# Fitting a minibinder to a glutamine amidotransferase domain

A tryptophan on one of the target's strands is the landmark of this site, with a helix to one side and a mostly nonpolar run of residues to the other. The target is a bacterial glutamine amidotransferase domain-containing protein, and the binder has 65 residues. All structures and binding effects here are model predictions, not experimental findings.

Target sequence: MALMAEVVQIGIFGDYNPASPTLPAIEKSIQHAATALNISAEAKWVPTDSLIGPDLENKLEAFDGLWAAPASPYKSFDGMLRGIEFARRRDWPFVGT

Starting binder: MSELEKKYKKLSKEYEELIKNFKKKYKDKDVPEIVLQLNESKDEKKVAAQLIFIQYGKEVIEANQ

Predicted structure:
Amino acid sequence: MALMAEVVQIGIFGDYNPASPTLPAIEKSIQHAATALNISAEAKWVPTDSLIGPDLENKLEAFDGLWAAPASPYKSFDGMLRGIEFARRRDWPFVGT
Amino acid sequence: MSELEKKYKKLSKEYEELIKNFKKKYKDKDVPEIVLQLNESKDEKKVAAQLIFIQYGKEVIEANQ
């Protein structure tokens, strides 16, 4: 029994690094929580350097929740900060770890 | 009130009590920083996203007990 029919879209601010276990752990954590609630969710990576441009608002508005990944270094620390600022200014569901 | 909103209210309250009791019992343990800006929303998908994040927070607290 699904609590809602639509798939929840979650954007994860972070830069893929095949040597880091952090990225798969975040995706697994989201799926575990969503399954416990019987909610379908998709997680997508938002590279930090993609958050510099003028289309930040349009990109992030496509997500229902936002998650700032804890692992540095980031390709763009400024991009990460802009993403976090968006979530706080716009009152978007947000996790900062 | 939708089923989603009812579950949101229940889980939000449970999480607040869990984090409060966890900090009281484990004074010298770092609590993972889960910043939940829990505002009322008419958007059911955002409510669902908040629920997922609250559930994650509960799972983190439970794993550290």

Mutations are always in the binder, and each round is built on and compared with the best design so far.

## The binder's strand and loops

Round 1. Does Leu36Phe enhance affinity, reduce it or leave it alone?

Prediction: affinity-neutral, so it is not kept. The strand leucine only grazes target Phe94 and Val95. Phenylalanine settles against Val95, but binder Ala49 loses target Pro93, and the extra bulk brings no net gain.

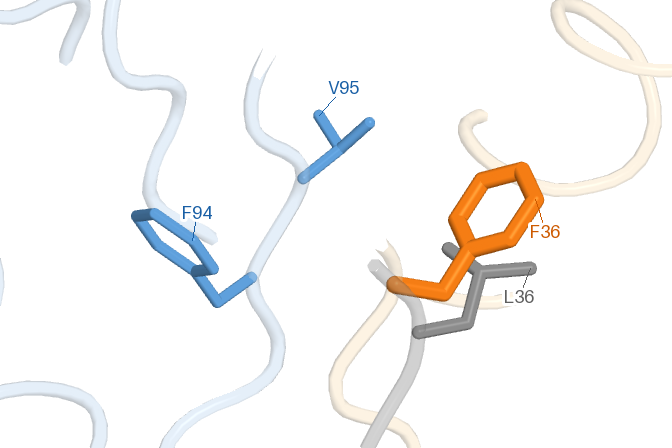
Leu36Phe beside target Phe94 and Val95, with the old side chain gray, the new one orange and target residues blue. In every panel, a dashed line is a polar contact in that particular model; the description keeps to bonds found in a majority of the models.

Round 2. Which way does binding move with Glu33Asp/Ser41Thr?

Prediction: upward, and both mutations are carried forward. Loop residue 33 brushes target Gly96 and Thr97 before and after, while loop residue 41 makes no lasting contact. The contacts do not explain the gain.

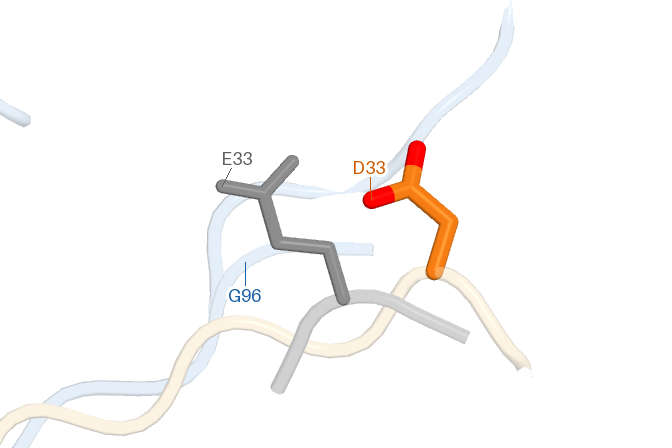
Glu33Asp near target Gly96.

## The central pocket and the binder's helices

Round 3. Would Phe53Met be a step backward?

Prediction: more like standing still, and phenylalanine stays. From helix 2, it fills a pocket of target Ile10, Gly65, Leu66, Trp67, Pro93, Phe94 and Val95. Methionine misses Ile10 and Leu66 but keeps the rest, while binder Ile52 and Tyr56 pick up target Ile39 and Ile30, respectively. A flexible nonpolar chain apparently serves here too.

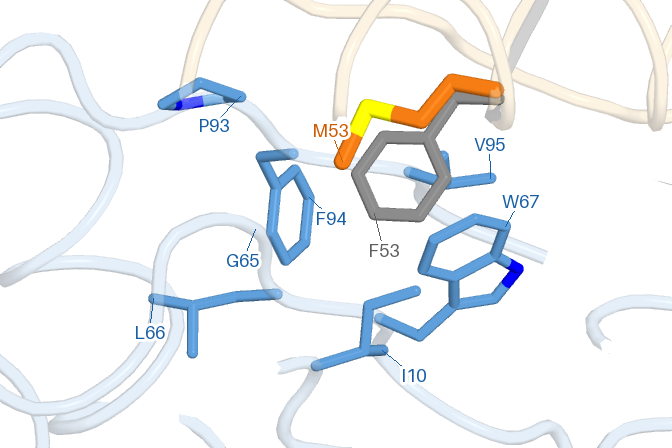
Phe53Met among target Ile10, Gly65, Leu66, Trp67, Pro93, Phe94 and Val95.

Round 4. How would you classify Leu4Ile/Lys46Trp/Phe53Tyr?

Prediction: strongly affinity-reducing, and it is discarded. Residue 4 in helix 1 loses target Leu3, residue 46 in helix 2 loses target Trp92 and Pro93, and Tyr53 retains only Pro93 of the pocket. A hydroxyl is plausibly unwelcome in that greasy space, though the three changes share the blame.

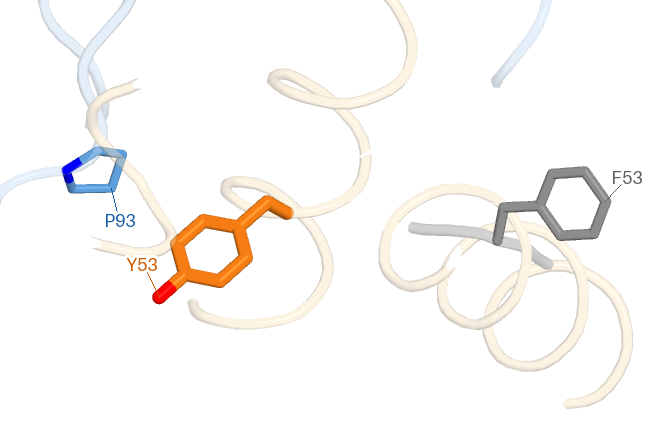
Phe53Tyr near target Pro93, with the old binder laid onto the new pose.

Round 5. In which direction, if any, does Glu5Gln shift binding?

Prediction: binding improves, and Gln5 is kept. Neither side chain at this helix 1 position steadily touches the target, and binder Ala48 actually loosens from target Met4. Removing a negative charge may help indirectly, but no contact shows how.

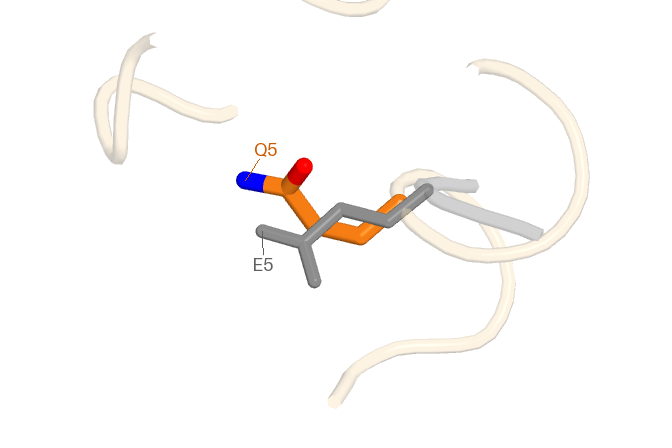
Glu5Gln, with no target residue close enough to draw.

Round 6. Does Gly57Ala/Asn64Ser set the binder back?

Prediction: no, it holds level and is not adopted. Both helix 2 positions stay clear of the target. Alanine usually suits a helix better than glycine, but no benefit shows.

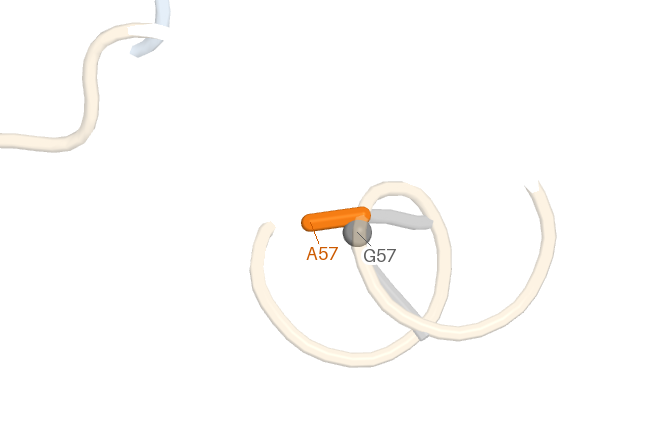
Gly57Ala, with no target residue close enough to draw.

## Around the strand pairing

Round 7. Is Gln37Asn/Leu38Val/Gln55Glu enhancing, reducing or neutral?

Prediction: affinity-reducing, so it is dropped. Binder Gln37 pairs backbone to backbone with target Phe94, and its side chain hydrogen-bonds to the backbones of target Ala87 and Trp92. The shorter asparagine keeps the pairing but loses those side-chain bonds, and binder Asn39 lets go of target Asp91. Residue 38 makes no steady contact either way, and residue 55 still rests on target Ala33, Ala36 and Leu37. The visible damage is mainly around the strand.

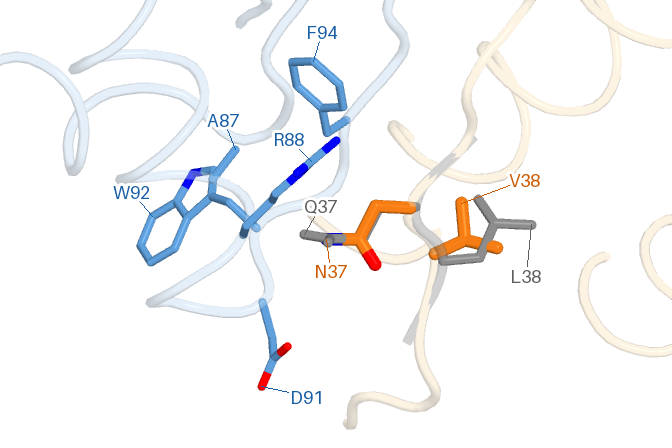
Gln37Asn and Leu38Val near target Ala87, Arg88, Asp91, Trp92 and Phe94.

Round 8. Where does Lys27Pro/Asn39Arg/Tyr56Trp take binding?

Prediction: downward, and it is set aside. Loop residue 27 stays off the target. Arg39 trades a hydrogen bond to the backbone of target Asp91 for a salt bridge with it. In helix 2, Trp56 keeps target Trp67 and reaches Val95 and Thr97 but leaves Ser29, while binder Phe53 loses target Leu66. The larger ring may disturb the neighbouring pocket.

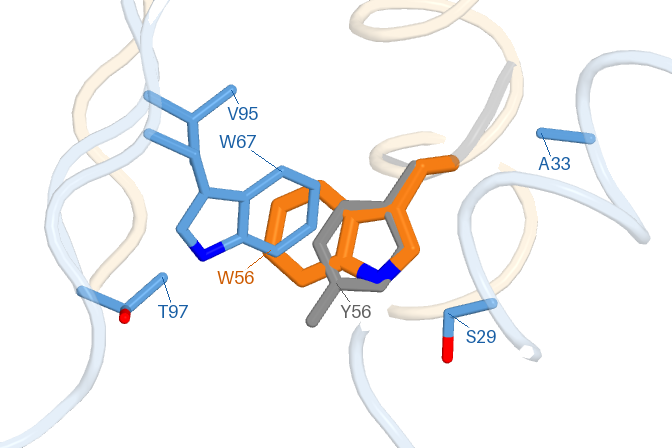
Tyr56Trp among target Ser29, Ala33, Trp67, Val95 and Thr97.

Round 9. Would Gln37Asn/Lys46Trp be a step backward?

Prediction: yes, binding worsens, and neither is kept. Trp46 preserves lysine's contacts with target Asp64, Trp92 and Pro93 and adds Asp91, but removes a positive charge beside those acids. Asn37 now loses even the pairing with target Phe94. Each mutation has appeared in another weakened design, but never alone.

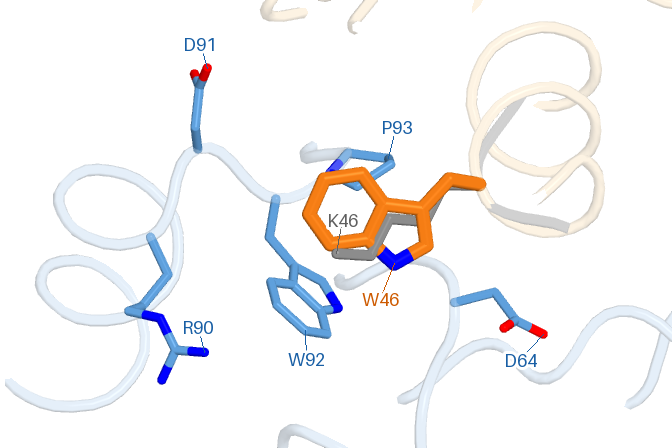
Lys46Trp beside target Asp64, Arg90, Asp91, Trp92 and Pro93.

Round 10. Which category fits Lys27Pro/Gly57Ala/Asn64Ser?

Prediction: affinity-neutral, and the best design so far stands. None of these positions engages the target. Since proline is tolerated here, the loss in round 8 more likely comes from Arg39, Trp56 or both.

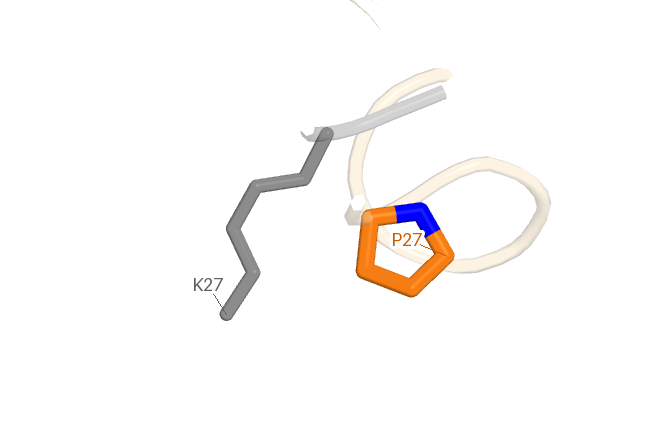
Lys27Pro, with the old binder laid onto the new pose and no target residue close enough to draw.

Round 11. Does Gln37Ala/Leu51Ile move binding up or down?

Prediction: neither, and it is not retained. Ala37 gives up the side-chain hydrogen bonds yet still pairs with and rests against target Phe94. In helix 2, Ile51 firms up a faint contact with target Leu37. Unless that compensates, glutamine's bonds are dispensable, so their loss alone is unlikely to explain the asparagine results.

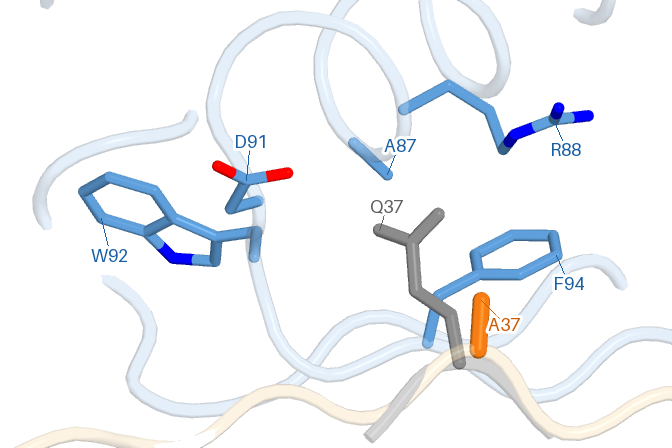
Gln37Ala near target Ala87, Arg88, Asp91, Trp92 and Phe94.

## Helix 2 and the outlying loops

Round 12. Is Val31Leu a setback?

Prediction: no, it changes little, and valine stays. This loop position has no steady target contact with either side chain, so the added carbon has nothing evident to grip.

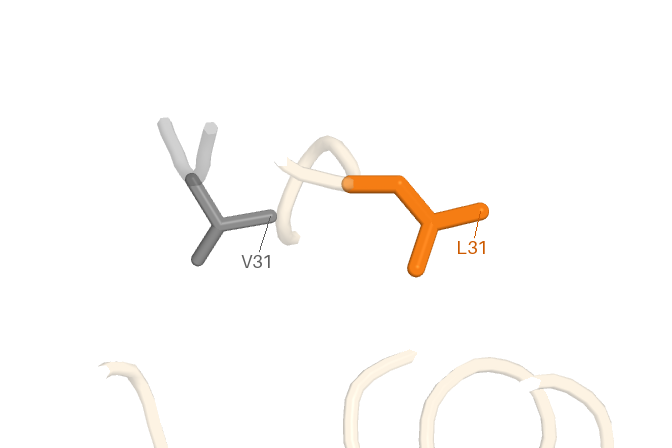
Val31Leu, with the old binder laid onto the new pose and no target residue close enough to draw.

Round 13. How should we categorise Glu44Lys/Ala48Asp/Leu51Tyr?

Prediction: sharply affinity-reducing, and it is discarded. Lys44 gains a salt bridge with target Glu6, but Asp48 puts a negative charge near that same acid, where alanine lightly touched the nonpolar target Met4, Val8 and Ile39. Tyr51 only skims target Leu37 and Ile39, and binder Leu4 and Lys7 lose target Leu3. Repulsion and misplaced bulk plausibly outweigh the new bridge.

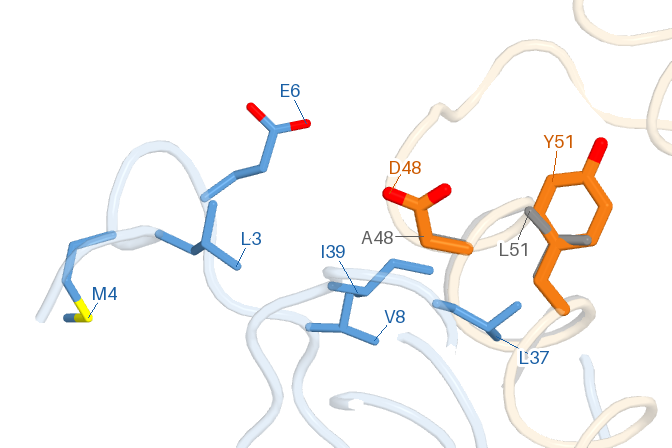
Ala48Asp and Leu51Tyr near target Leu3, Met4, Glu6, Val8, Leu37 and Ile39.

Round 14. What direction does binding take with Glu59Ser?

Prediction: no clear change, and glutamate stays. Serine loses the hydrogen bond from helix 2 to target His32. That bond at the rim seems worth little, perhaps because water competes for it.

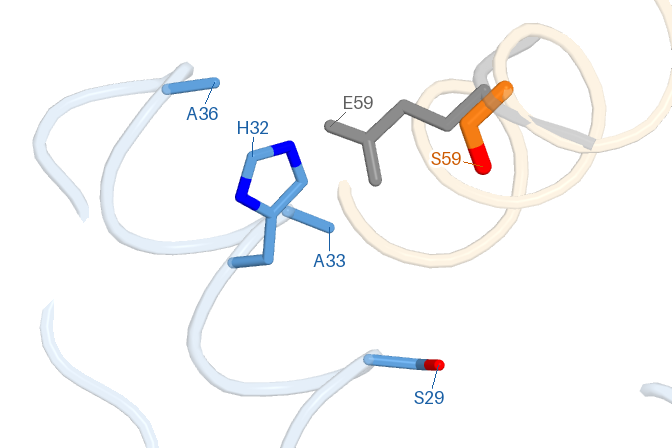
Glu59Ser near target Ser29, His32, Ala33 and Ala36.

Round 15. Would Asp30Pro/Asp43Asn/Ile54Leu be a step backward?

Prediction: no, a step forward, and all three are kept. Neither loop residue, 30 or 43, nor helix residue 54 steadily touches the target, although binder Gln37 gains contact with target Arg88. Asp43 lies near target Asp64 in the starting design, so shedding acids may ease repulsion, and proline may stiffen its loop. No single mutation can claim the gain.

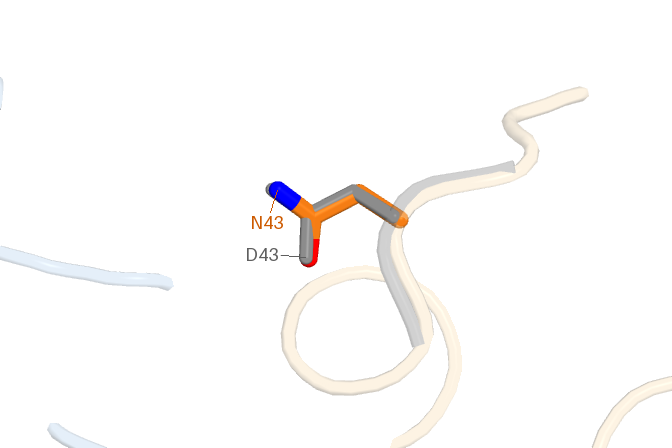
Asp43Asn, with no target residue close enough to draw.

Round 16. Does Leu38Arg/Gln50Val/Tyr56His enhance affinity, reduce it or do neither?

Prediction: it greatly reduces affinity and is dropped. Arg38 loses leucine's light touch on target Phe94, while Val50 keeps target Pro93. His56 leaves target Ser29, Trp67 and Thr97 for His32 and Ala33. The binder shifts, and its Val35 loses a backbone hydrogen bond with target Gly96. Tyrosine may help hold the pose, though this round cannot isolate it.

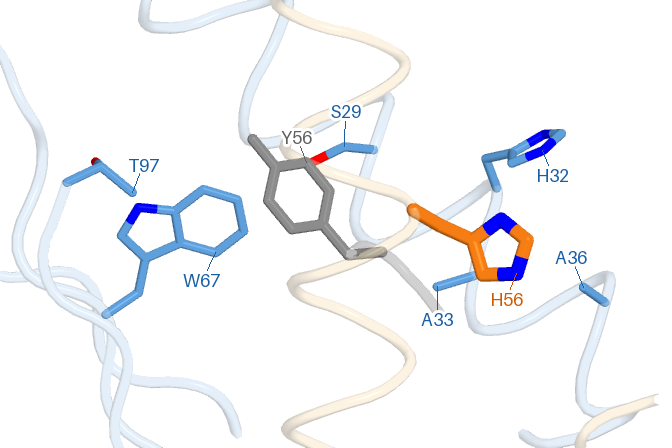
Tyr56His among target Ser29, His32, Ala33, Ala36, Trp67 and Thr97.

Round 17. Which way does Asn39His/Ala49Asn/Leu51Phe send binding?

Prediction: steeply downward, so it is not kept. Beforehand, Asn39 bonds to target Asp91, Ala49 sits against target Asp64, and Leu51 touches target Ile39. The variant cannot be placed reliably, so its contacts are unknown. Crowding by three larger side chains is only a guess.

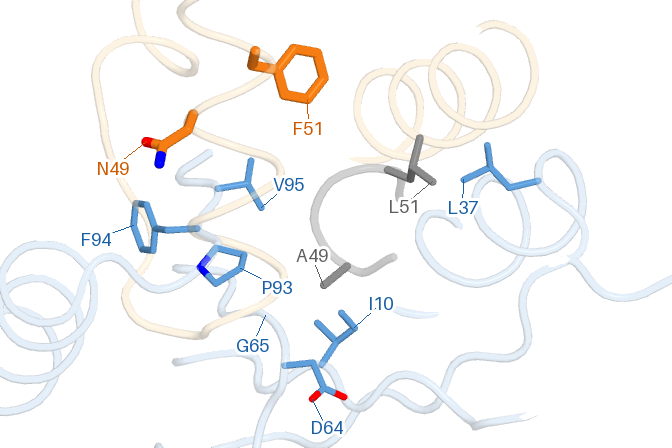
Ala49Asn and Leu51Phe, laid onto the earlier design's pose, near target Ile10, Leu37, Asp64, Gly65, Pro93, Phe94 and Val95.

## The whole interface

The best design overall comes from round 15 and carries Glu5Gln/Asp30Pro/Glu33Asp/Ser41Thr/Asp43Asn/Ile54Leu. It is predicted to bind far better than the start, with a confidently modelled interface.

Final binder: MSELQKKYKKLSKEYEELIKNFKKKYKDKPVPDIVLQLNETKNEKKVAAQLIFLQYGKEVIEANQ

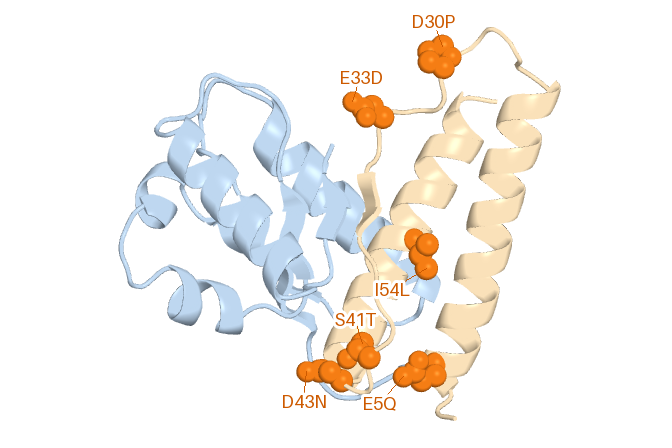
The final complex, with the target pale blue, the binder pale orange and side chains that differ from the start as orange spheres.

What does this target want? The predictions favor a nonpolar side chain, phenylalanine or methionine, at binder position 53 in the pocket beside target Trp67, flanked by Ile52 and Tyr56. They favor a strand whose residues 35 and 37 pair with target Gly96 and Phe94, with glutamine or alanine at 37, followed by Asn39 against target Asp91. Binder Lys45 and Lys46 supply positive charge near target Asp64, while 48 and 49 are best left small and 51 aliphatic.

They disfavor designs with Tyr53, Asn37, Trp46, Asp48, an aromatic at 51, or replacements for Asn39 and Tyr56, though all of these appear only in combinations. New salt bridges do not rescue such designs. The predicted gains come from positions with little or no target contact, twice with the removal of negative charge, while the central side chains stay as they are.